Minibinder designs against a Eubacteriales nucleotidyltransferase domain-containing protein

The target was a nucleotidyltransferase domain-containing protein from Eubacteriales.

Target sequence: MEKIIEYIKQKYNPLSIILYGSYANGTNNLNSDFDALVISYDHEQFHDTSFVNDIQLDVFVYPASYFDGEFDCNNFIQIFDGKIIVDNEERGKTLQMKVLSYLQNRPQKQKQKWMQMSIGASRCLHE

Starting binder sequence: SLREEYEELKRYLEEMLRMEGKELREAKEEFIEALEEARRNPSGRGEYAFAYFEYRMYLKRYEALERIFGRELEELEEEIEEEEERR

Modelled complex:
Amino acid sequence: MEKIIEYIKQKYNPLSIILYGSYANGTNNLNSDFDALVISYDHEQFHDTSFVNDIQLDVFVYPASYFDGEFDCNNFIQIFDGKIIVDNEERGKTLQMKVLSYLQNRPQKQKQKWMQMSIGASRCLHE
Amino acid sequence: SLREEYEELKRYLEEMLRMEGKELREAKEEFIEALEEARRNPSGRGEYAFAYFEYRMYLKRYEALERIFGRELEELEEEIEEEEERR
């Protein structure tokens, strides 16, 4: 894991690294992908599927500017239980809190909107 | 009642997972098609990369919904148990 984190730091100049999935909750095995969301100071959007230290990466990289505009919060719900291991300027924490807020508003008020499908576009898109 | 709310929420979440699973299967099929096309025509290499990105994005979204689904139902089950214990 530490070698993968160093690889990410060296290649993407991260503001934030958020782990999720099996490596974040400790259920990983030899065949598990390394799942992370990376917020970069300056790297364009990229999907890194390289092998690093014999582990398959499934890493989603976004420039910080992506989150300054409107975005679909549904595309980031995987980090709701993620572990933030690098967080400059609280950019990772800010995104995670937006995801948690989005999810907290779903079960009681939005279940019927989800049934319509077209309304599943999130508050993140309209805020 | 809380039990009626639990059953309605459970049905809603199961339907949502079924619909998200359909989107995931479609994204996977599109990736497979893009990969086959890239093998026949190397100039389309960027196209299958984008399809793979979309497929993996939908997969991670689906897996997150499964975790959220379990958490929300578990919380409501706890509320039902607490209410029944107070009787």
């Amino acid at each position: 894991m530490e070698k993968i984190i160093e690889y990410i730091k060296q290649k993407y100049n991260p503001l934030s690294i958020i782990l999720y999935g099996s490596y974040a909750n400790g259920t990983n095995n030899l065949n598990s992908d390394f799942d992370a969301l990376v917020i970069s100071y300056d790297h364009e959007q990229f999907h890194d599927t390289s092998f690093v230290n014999d582990i398959q990466l499934d890493v989603f990289v976004y420039p910080a500017s992506y989150f300054d505009g409107e975005f679909d919060c549904n595309n980031f719900i995987q980090i709701f239980d993620g572990k933030i291991i690098v967080d400059n300027e609280e950019r990772g924490k800010t995104l995670q809190m937006k995801v948690l807020s989005y999810l907290q508003n779903r079960p009681q008020k939005q279940k019927q909107k989800w049934m319509q499908m077209s309304i599943g576009a999130s508050r993140c898109l309209h805020e | 009642s809380l039990r009626e709310e639990y059953e309605e929420l459970k049905r809603y979440l199961e339907e949502m997972l079924r619909m998200e699973g359909k989107e995931l299967r479609e994204a996977k099929e599109e990736f497979i098609e893009a990969l086959e096309e890239a093998r026949r025509n190397p100039s389309g290499r960027g196209e299958y990369a984008f399809a793979y990105f979309e497929y993996r994005m939908y997969l991670k979204r689906y897996e997150a919904l499964e975790r959220i689904f379990g958490r929300e139902l578990e919380e409501l089950e706890e509320e039902i148990e607490e209410e029944e214990e107070r009787r």

All structures here were computer models of the target–binder complex, and all binding outcomes were predicted from them, not measured.

The first design made the binder changes M57V+E72W. M57 had rested against target F60 and N75, while E72 had no stable partner. Introduced into this binder, the pair was a predicted setback for binding. V57 kept the same neighbors and W72 reached target L103 and P107, but the binder shifted and its Y52, R56 and K60 lost some contacts, which may have outweighed the gain. The starting binder remained the parent.

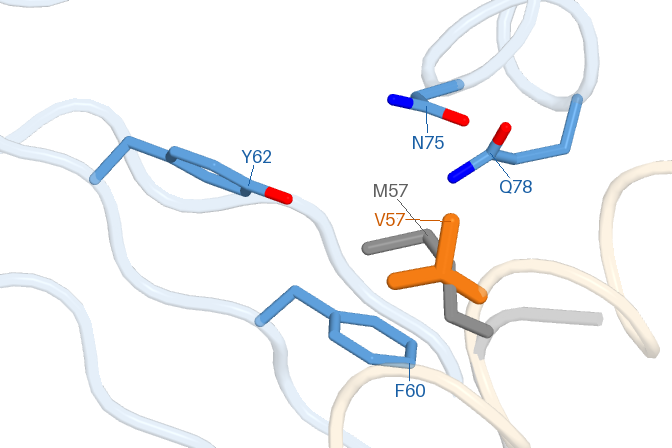
M57V beside target F60, Y62, N75 and Q78, with the old side chain gray, the new one orange and target residues blue. Here and below, any dashes link polar atoms that lie close in one sampled model; some don't hold up in repeat predictions, and the text doesn't count them.

In M16F+R56F, the original M16 had touched target R106, and R56 had lain against H47 while forming salt bridges with D33 and D58. In this model, the changes appeared to leave the binder far worse at binding the target. No reliable complex emerged. Replacing a positive charge with an aromatic ring beside two aspartates was a plausible cause, though M16F may have contributed.

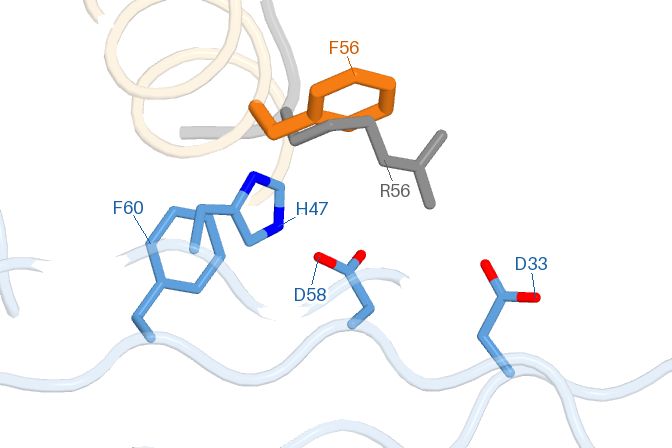
R56F with target D33, H47, D58 and F60.

E8D+F53Y altered a glutamate with no lasting target contact and a phenylalanine that sat against target H47 and F60. Predicted binding with these changes improved, and the design became the parent. Y53 kept both neighbors and added a hydrogen bond to target Q45, while D8 stayed unengaged. The binder also shifted, bringing its first helix against target Q108, Q112 and M115. The broader interface may have helped, but neither change could be credited alone.

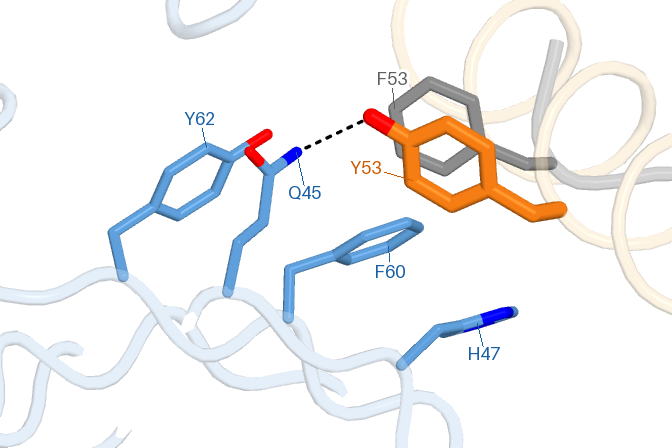
F53Y with target Q45, H47, F60 and Y62.

Y6V+E75D changed two binder residues that had no consistent contact with the target. Bearing these substitutions, the binder was predicted to bind less strongly. Neither new residue found a partner, yet the binder moved and its E5, L9 and Y12 lost their recently gained contacts. Any effect was presumably indirect.

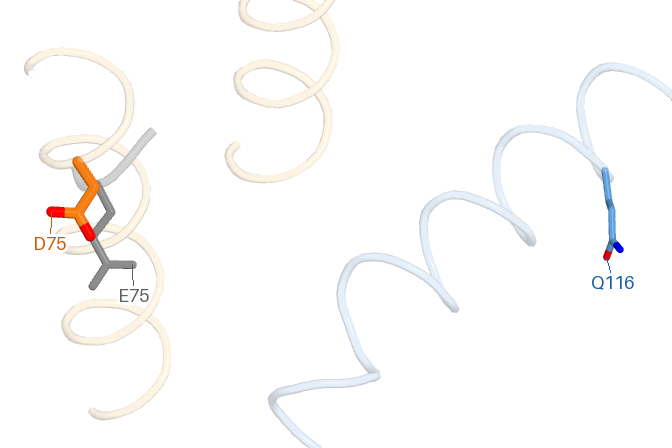
E75D near target Q116.

Next came K60R+E75R. Binder K60 had touched target Y20 and Q78 and paired with the acids D35 and D58, whereas E75 was free. Predicted binding after these changes was much weaker, with no trustworthy placement of the binder. Arginine kept the charge at 60, but its broader tip may not have fitted the site. The charge reversal at 75 could also have mattered.

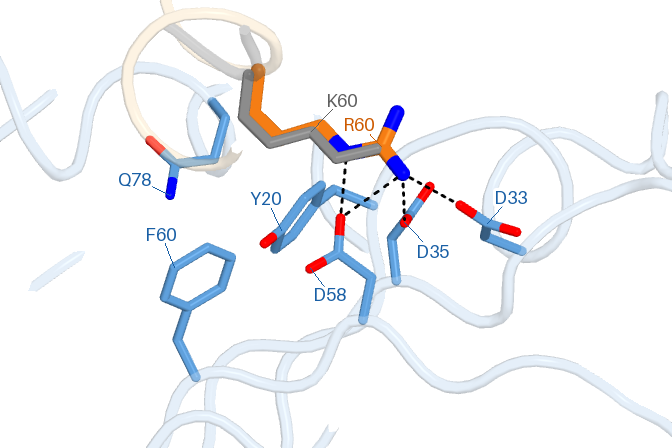
K60R with target Y20, D33, D35, D58, F60 and Q78.

In Y6I+R67E, Y6 had made no stable contact, while R67 had lain along target F80 and formed a salt bridge with D81. Introduced together, the changes were a large setback for predicted binding. The complex could not be modeled with confidence. A glutamate at 67 would have faced the like charge of target D81, a likely source of repulsion.

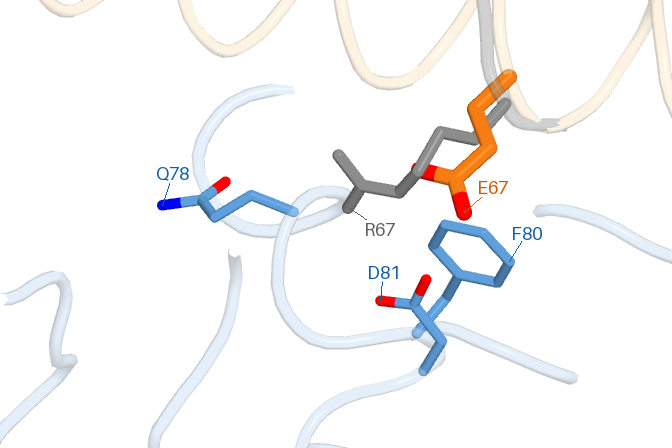
R67E, laid onto the parent's pose, with target Q78, F80 and D81.

E5P+E72D replaced two binder glutamates. In this parent, E5 touched target M115, and E72 had a salt bridge with R106 and a backbone hydrogen bond to Q112. In the model, the pair appeared to leave the binder much worse at binding, without a dependable docked position. Proline may have disrupted the first helix, and the shorter aspartate may have fallen short of target R106.

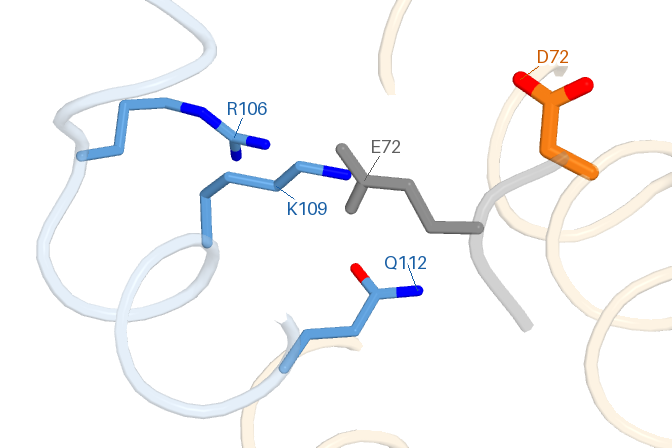
E72D, laid onto the parent's pose, with target R106, K109 and Q112.

A64V+L76F enlarged A64, which sat against target I77 and Q78, and L76, which touched Q116. Computed binding with these changes worsened sharply. V64 additionally reached target F80 and F76 met W114, but the binder shifted and its first helix lost contacts with Q108, Q112 and M115. The added bulk may have pushed it out of position.

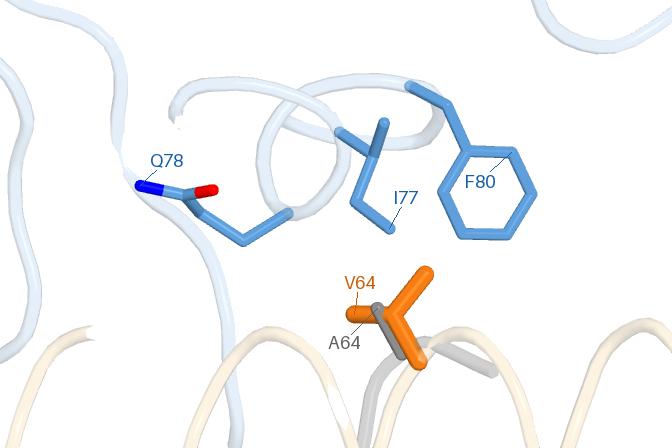
A64V with target I77, Q78 and F80.

In Y53A+M57K, Y53 had contacted target H47 and F60 and hydrogen-bonded to Q45, while M57 had touched F60 and N75. Bearing these substitutions, the binder was predicted to bind more strongly, and it became the parent. A53 retained only target H47 and K57 only F60, but binder L2 and Y6 reached M115 and L9 reached Q108. The ring at 53 and its hydrogen bond were evidently dispensable here. The local contacts did not explain the gain, which may have come from better seating of the first helix.

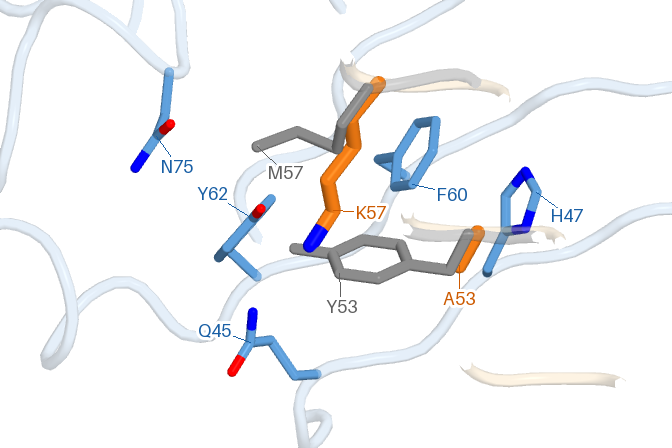
Y53A+M57K with target Q45, H47, F60, Y62 and N75.

E5A+R61I followed. E5 had touched target M115, and R61 had rested against N74 and I77 with a hydrogen bond to N75. Modeled binding after these changes was far weaker. I61 contacted target N75, I77 and Q78 but lost the hydrogen bond. The binder shifted, A5 met target M117, and L2 and Y6 left M115. A hydrophobic side chain was perhaps a poor match for the asparagines near 61.

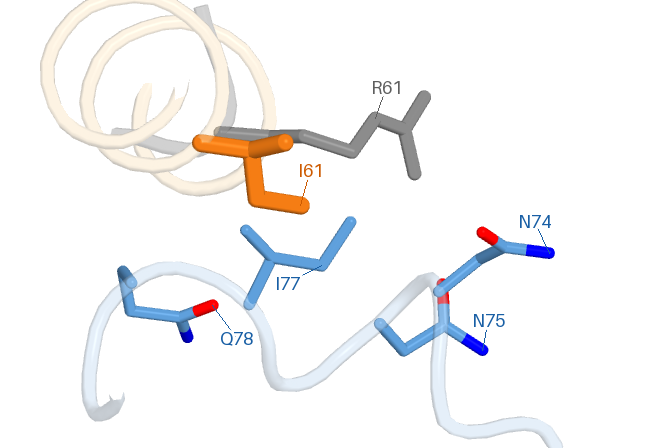
R61I with target N74, N75, I77 and Q78.

In Y12H+R67K, Y12 had leaned on target Q108, and R67 had touched F80 and paired with D81. Introduced into this binder, the changes were a predicted improvement, and the design became the parent. H12 kept the contact with target Q108 and added a hydrogen bond to it. K67 stayed against F80 without the salt bridge. Binder M16 also reached Q108, and R61 hydrogen-bonded to the backbone of target N74. The new polar contacts may have helped, though the two changes were not separated.

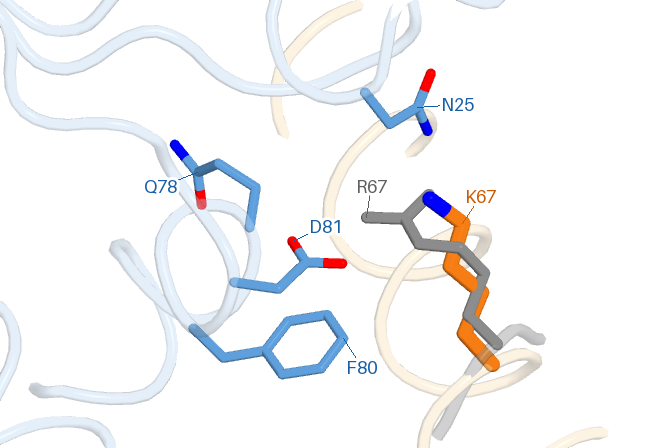
R67K with target N25, Q78, F80 and D81.

E5A+R87Q changed E5, still against target M115, and the binder's last residue, which had no regular partner. In this model, the pair appeared to leave the binder worse at binding. A5 still touched M115 and Q87 remained free, but binder H12 lost target Q108 and E72 lost its backbone hydrogen bond to Q112. Contacts at the changed positions did not explain those losses.

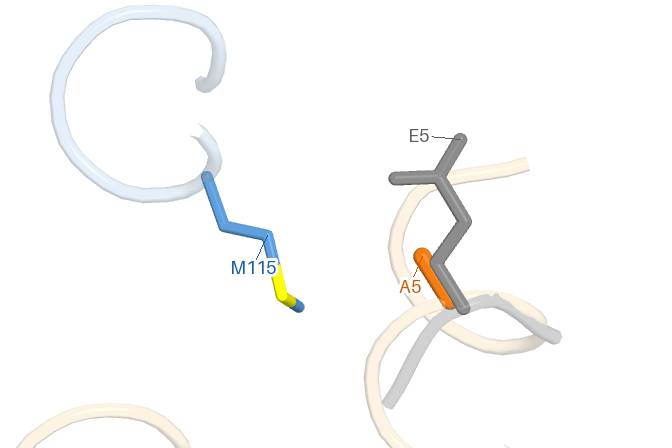
E5A with target M115.

In K60Y+E83P, K60 had touched target Y20 and Q78 and paired with D35. E83 had contacted I119, hydrogen-bonded to S122 and formed a salt bridge with R123. Predicted binding with these changes worsened greatly, and no convincing complex formed. Tyrosine put a neutral ring beside an acid, and proline probably distorted the end of the second helix. Either could have been enough.

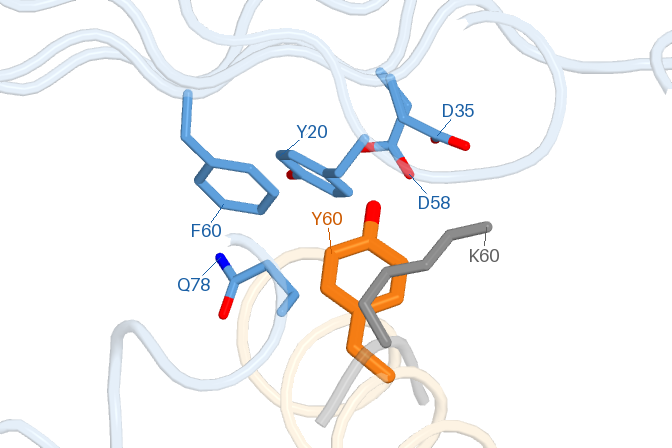
K60Y, laid onto the parent's pose, with target Y20, D35, D58, F60 and Q78.

E5A+R61I was then tried on the current parent, where E5 touched target M115 and R61 lay against I77 and hydrogen-bonded to the N74 backbone. Bearing these substitutions, the binder was predicted to bind far less strongly, and its position was left uncertain. E5A had accompanied a milder loss when paired with R87Q, which suggested that R61I added to the damage, perhaps by removing the hydrogen bond.

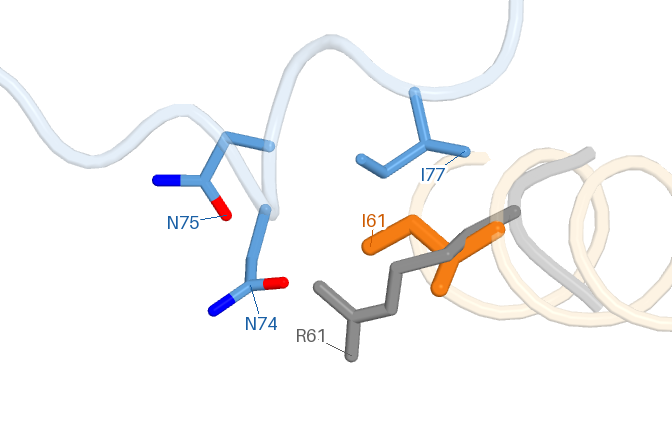
R61I, laid onto the parent's pose, with target N74, N75 and I77.

K67H+E72T replaced K67, which lay on target F80, and E72, which paired with R106 and had a backbone hydrogen bond to Q112. Computed binding afterward was much weaker, with no reliable arrangement of the two chains. Both new side chains were shorter and largely uncharged, so they probably suited the surroundings of target D81 and R106 less well.

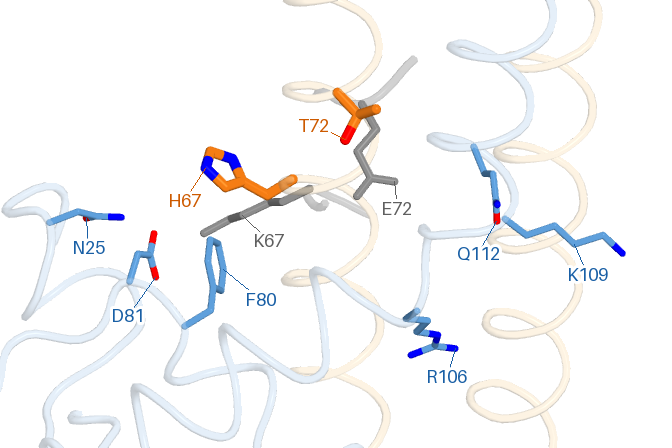
K67H+E72T with target N25, F80, D81, R106, K109 and Q112.

P42G+L76A changed a binder loop proline with no steady partner and a leucine that rested on target Q112 and M115. Introduced together, the changes were a predicted setback. G42 stayed free, A76 met target W114 instead, and the binder shifted, with L2, E5 and L9 losing contacts. Since phenylalanine at 76 had also accompanied a shift, leucine may have been the size that fitted, although a looser loop could have contributed.

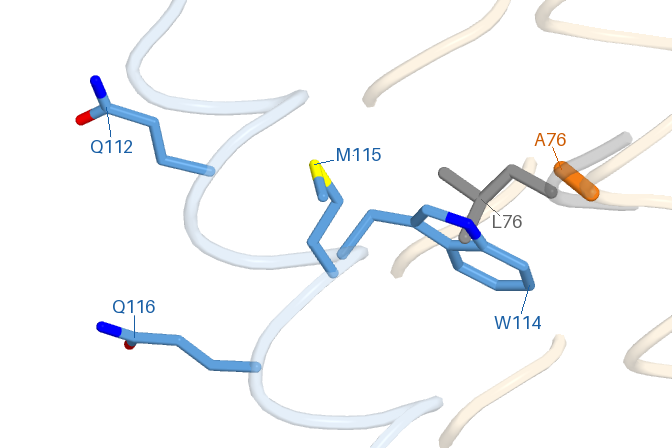
L76A with target Q112, W114, M115 and Q116.

In Y52N+E75Q, Y52 had sat against target H47 and T49, while E75 only grazed Q112 and Q116. In the model, the pair appeared to leave the binder far worse at binding. N52 hardly reached its neighbors, Q75 had no stable contact, and the binder moved, again losing first-helix contacts. Asparagine was probably too small to cover the surface that the ring had occupied.

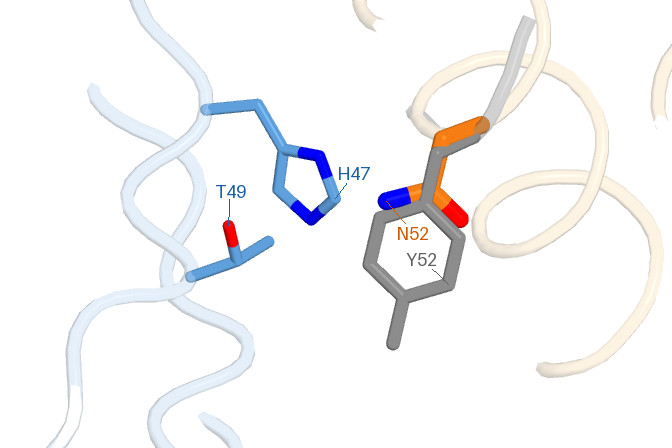
Y52N with target H47 and T49.

K60S+E72V replaced K60, with its contacts to target Y20, Q78 and D35, and E72, the partner of R106 and Q112. Predicted binding with these changes worsened steeply, and the model found no credible complex. Each change removed a salt bridge, the likeliest explanation, though their shares were unknown.

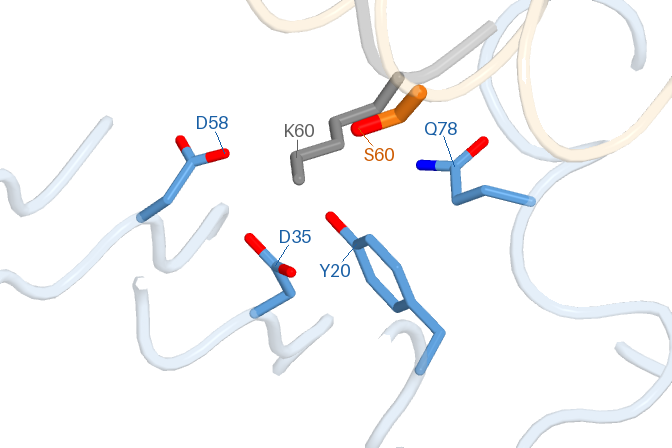
K60S with target Y20, D35, D58 and Q78.

In R71M+E83L, R71 had touched target F80 and paired with D81, and E83 had engaged I119, S122 and R123. Bearing these substitutions, the binder was predicted to bind with about unchanged strength, and the parent was kept. M71 had no lasting contact and L83 retained only target I119. The lost salt bridges may have been exposed enough to water to contribute little.

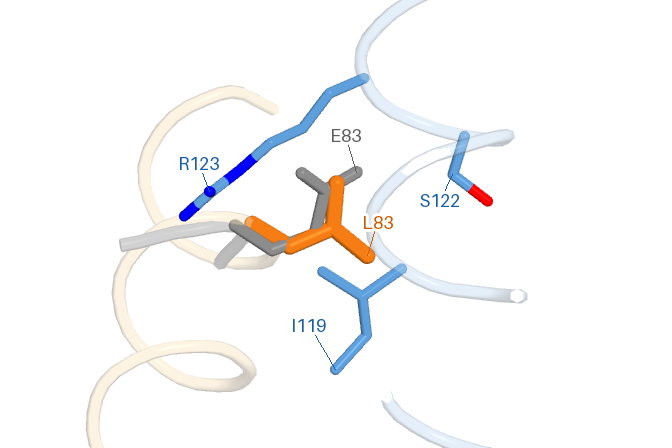
E83L with target I119, S122 and R123.

The best design overall was the one produced by Y12H+R67K. It differed from the start by E8D+Y12H+F53A+M57K+R67K and was predicted to bind far better, with a confidently modeled interface.

Final binder sequence: SLREEYEDLKRHLEEMLRMEGKELREAKEEFIEALEEARRNPSGRGEYAFAYAEYRKYLKRYEALEKIFGRELEELEEEIEEEEERR

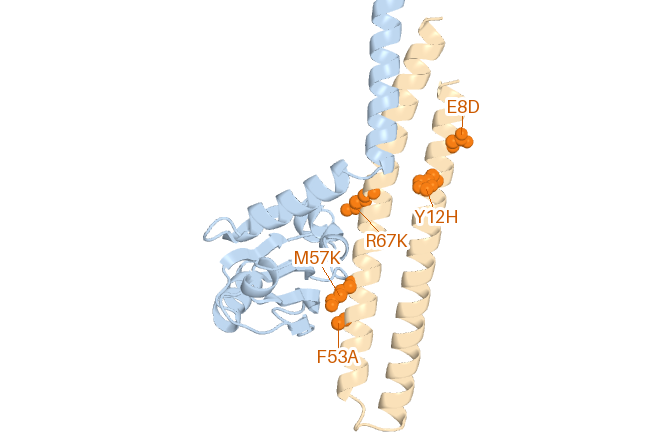
The final complex, with the target pale blue, the binder pale orange and side chains that differ from the start as orange spheres.

The predictions favored a second helix with long, positive side chains facing the target's acids: R56 at D33 and D58, and lysine specifically at 60, beside D35. They also favored R61 hydrogen-bonding near target N74, lysine or arginine at 67 against F80, and E72 opposite R106. Nonpolar contact came from an aromatic Y52 on target H47 and T49, a small A64 with L65 and I68 across I77, F80 and L103, and L76 against Q112 and M115. On the first helix, the favored arrangement placed L2, E5, L9 and H12 along target Q108 to I119, with H12 hydrogen-bonded to Q108. Position 53 did not need a ring, and the salt bridges at 71 and 83 appeared expendable.

Since changes always came in pairs, these preferences were inferences. The predictions argued against removing the charges at 56, 60, 61 and 72, shortening E72, placing an acid at 67, adding bulk at 64, resizing L76, shrinking Y52 or putting proline in a helix. Extra local contacts did not pay off in the models when the first helix lost its place on the target.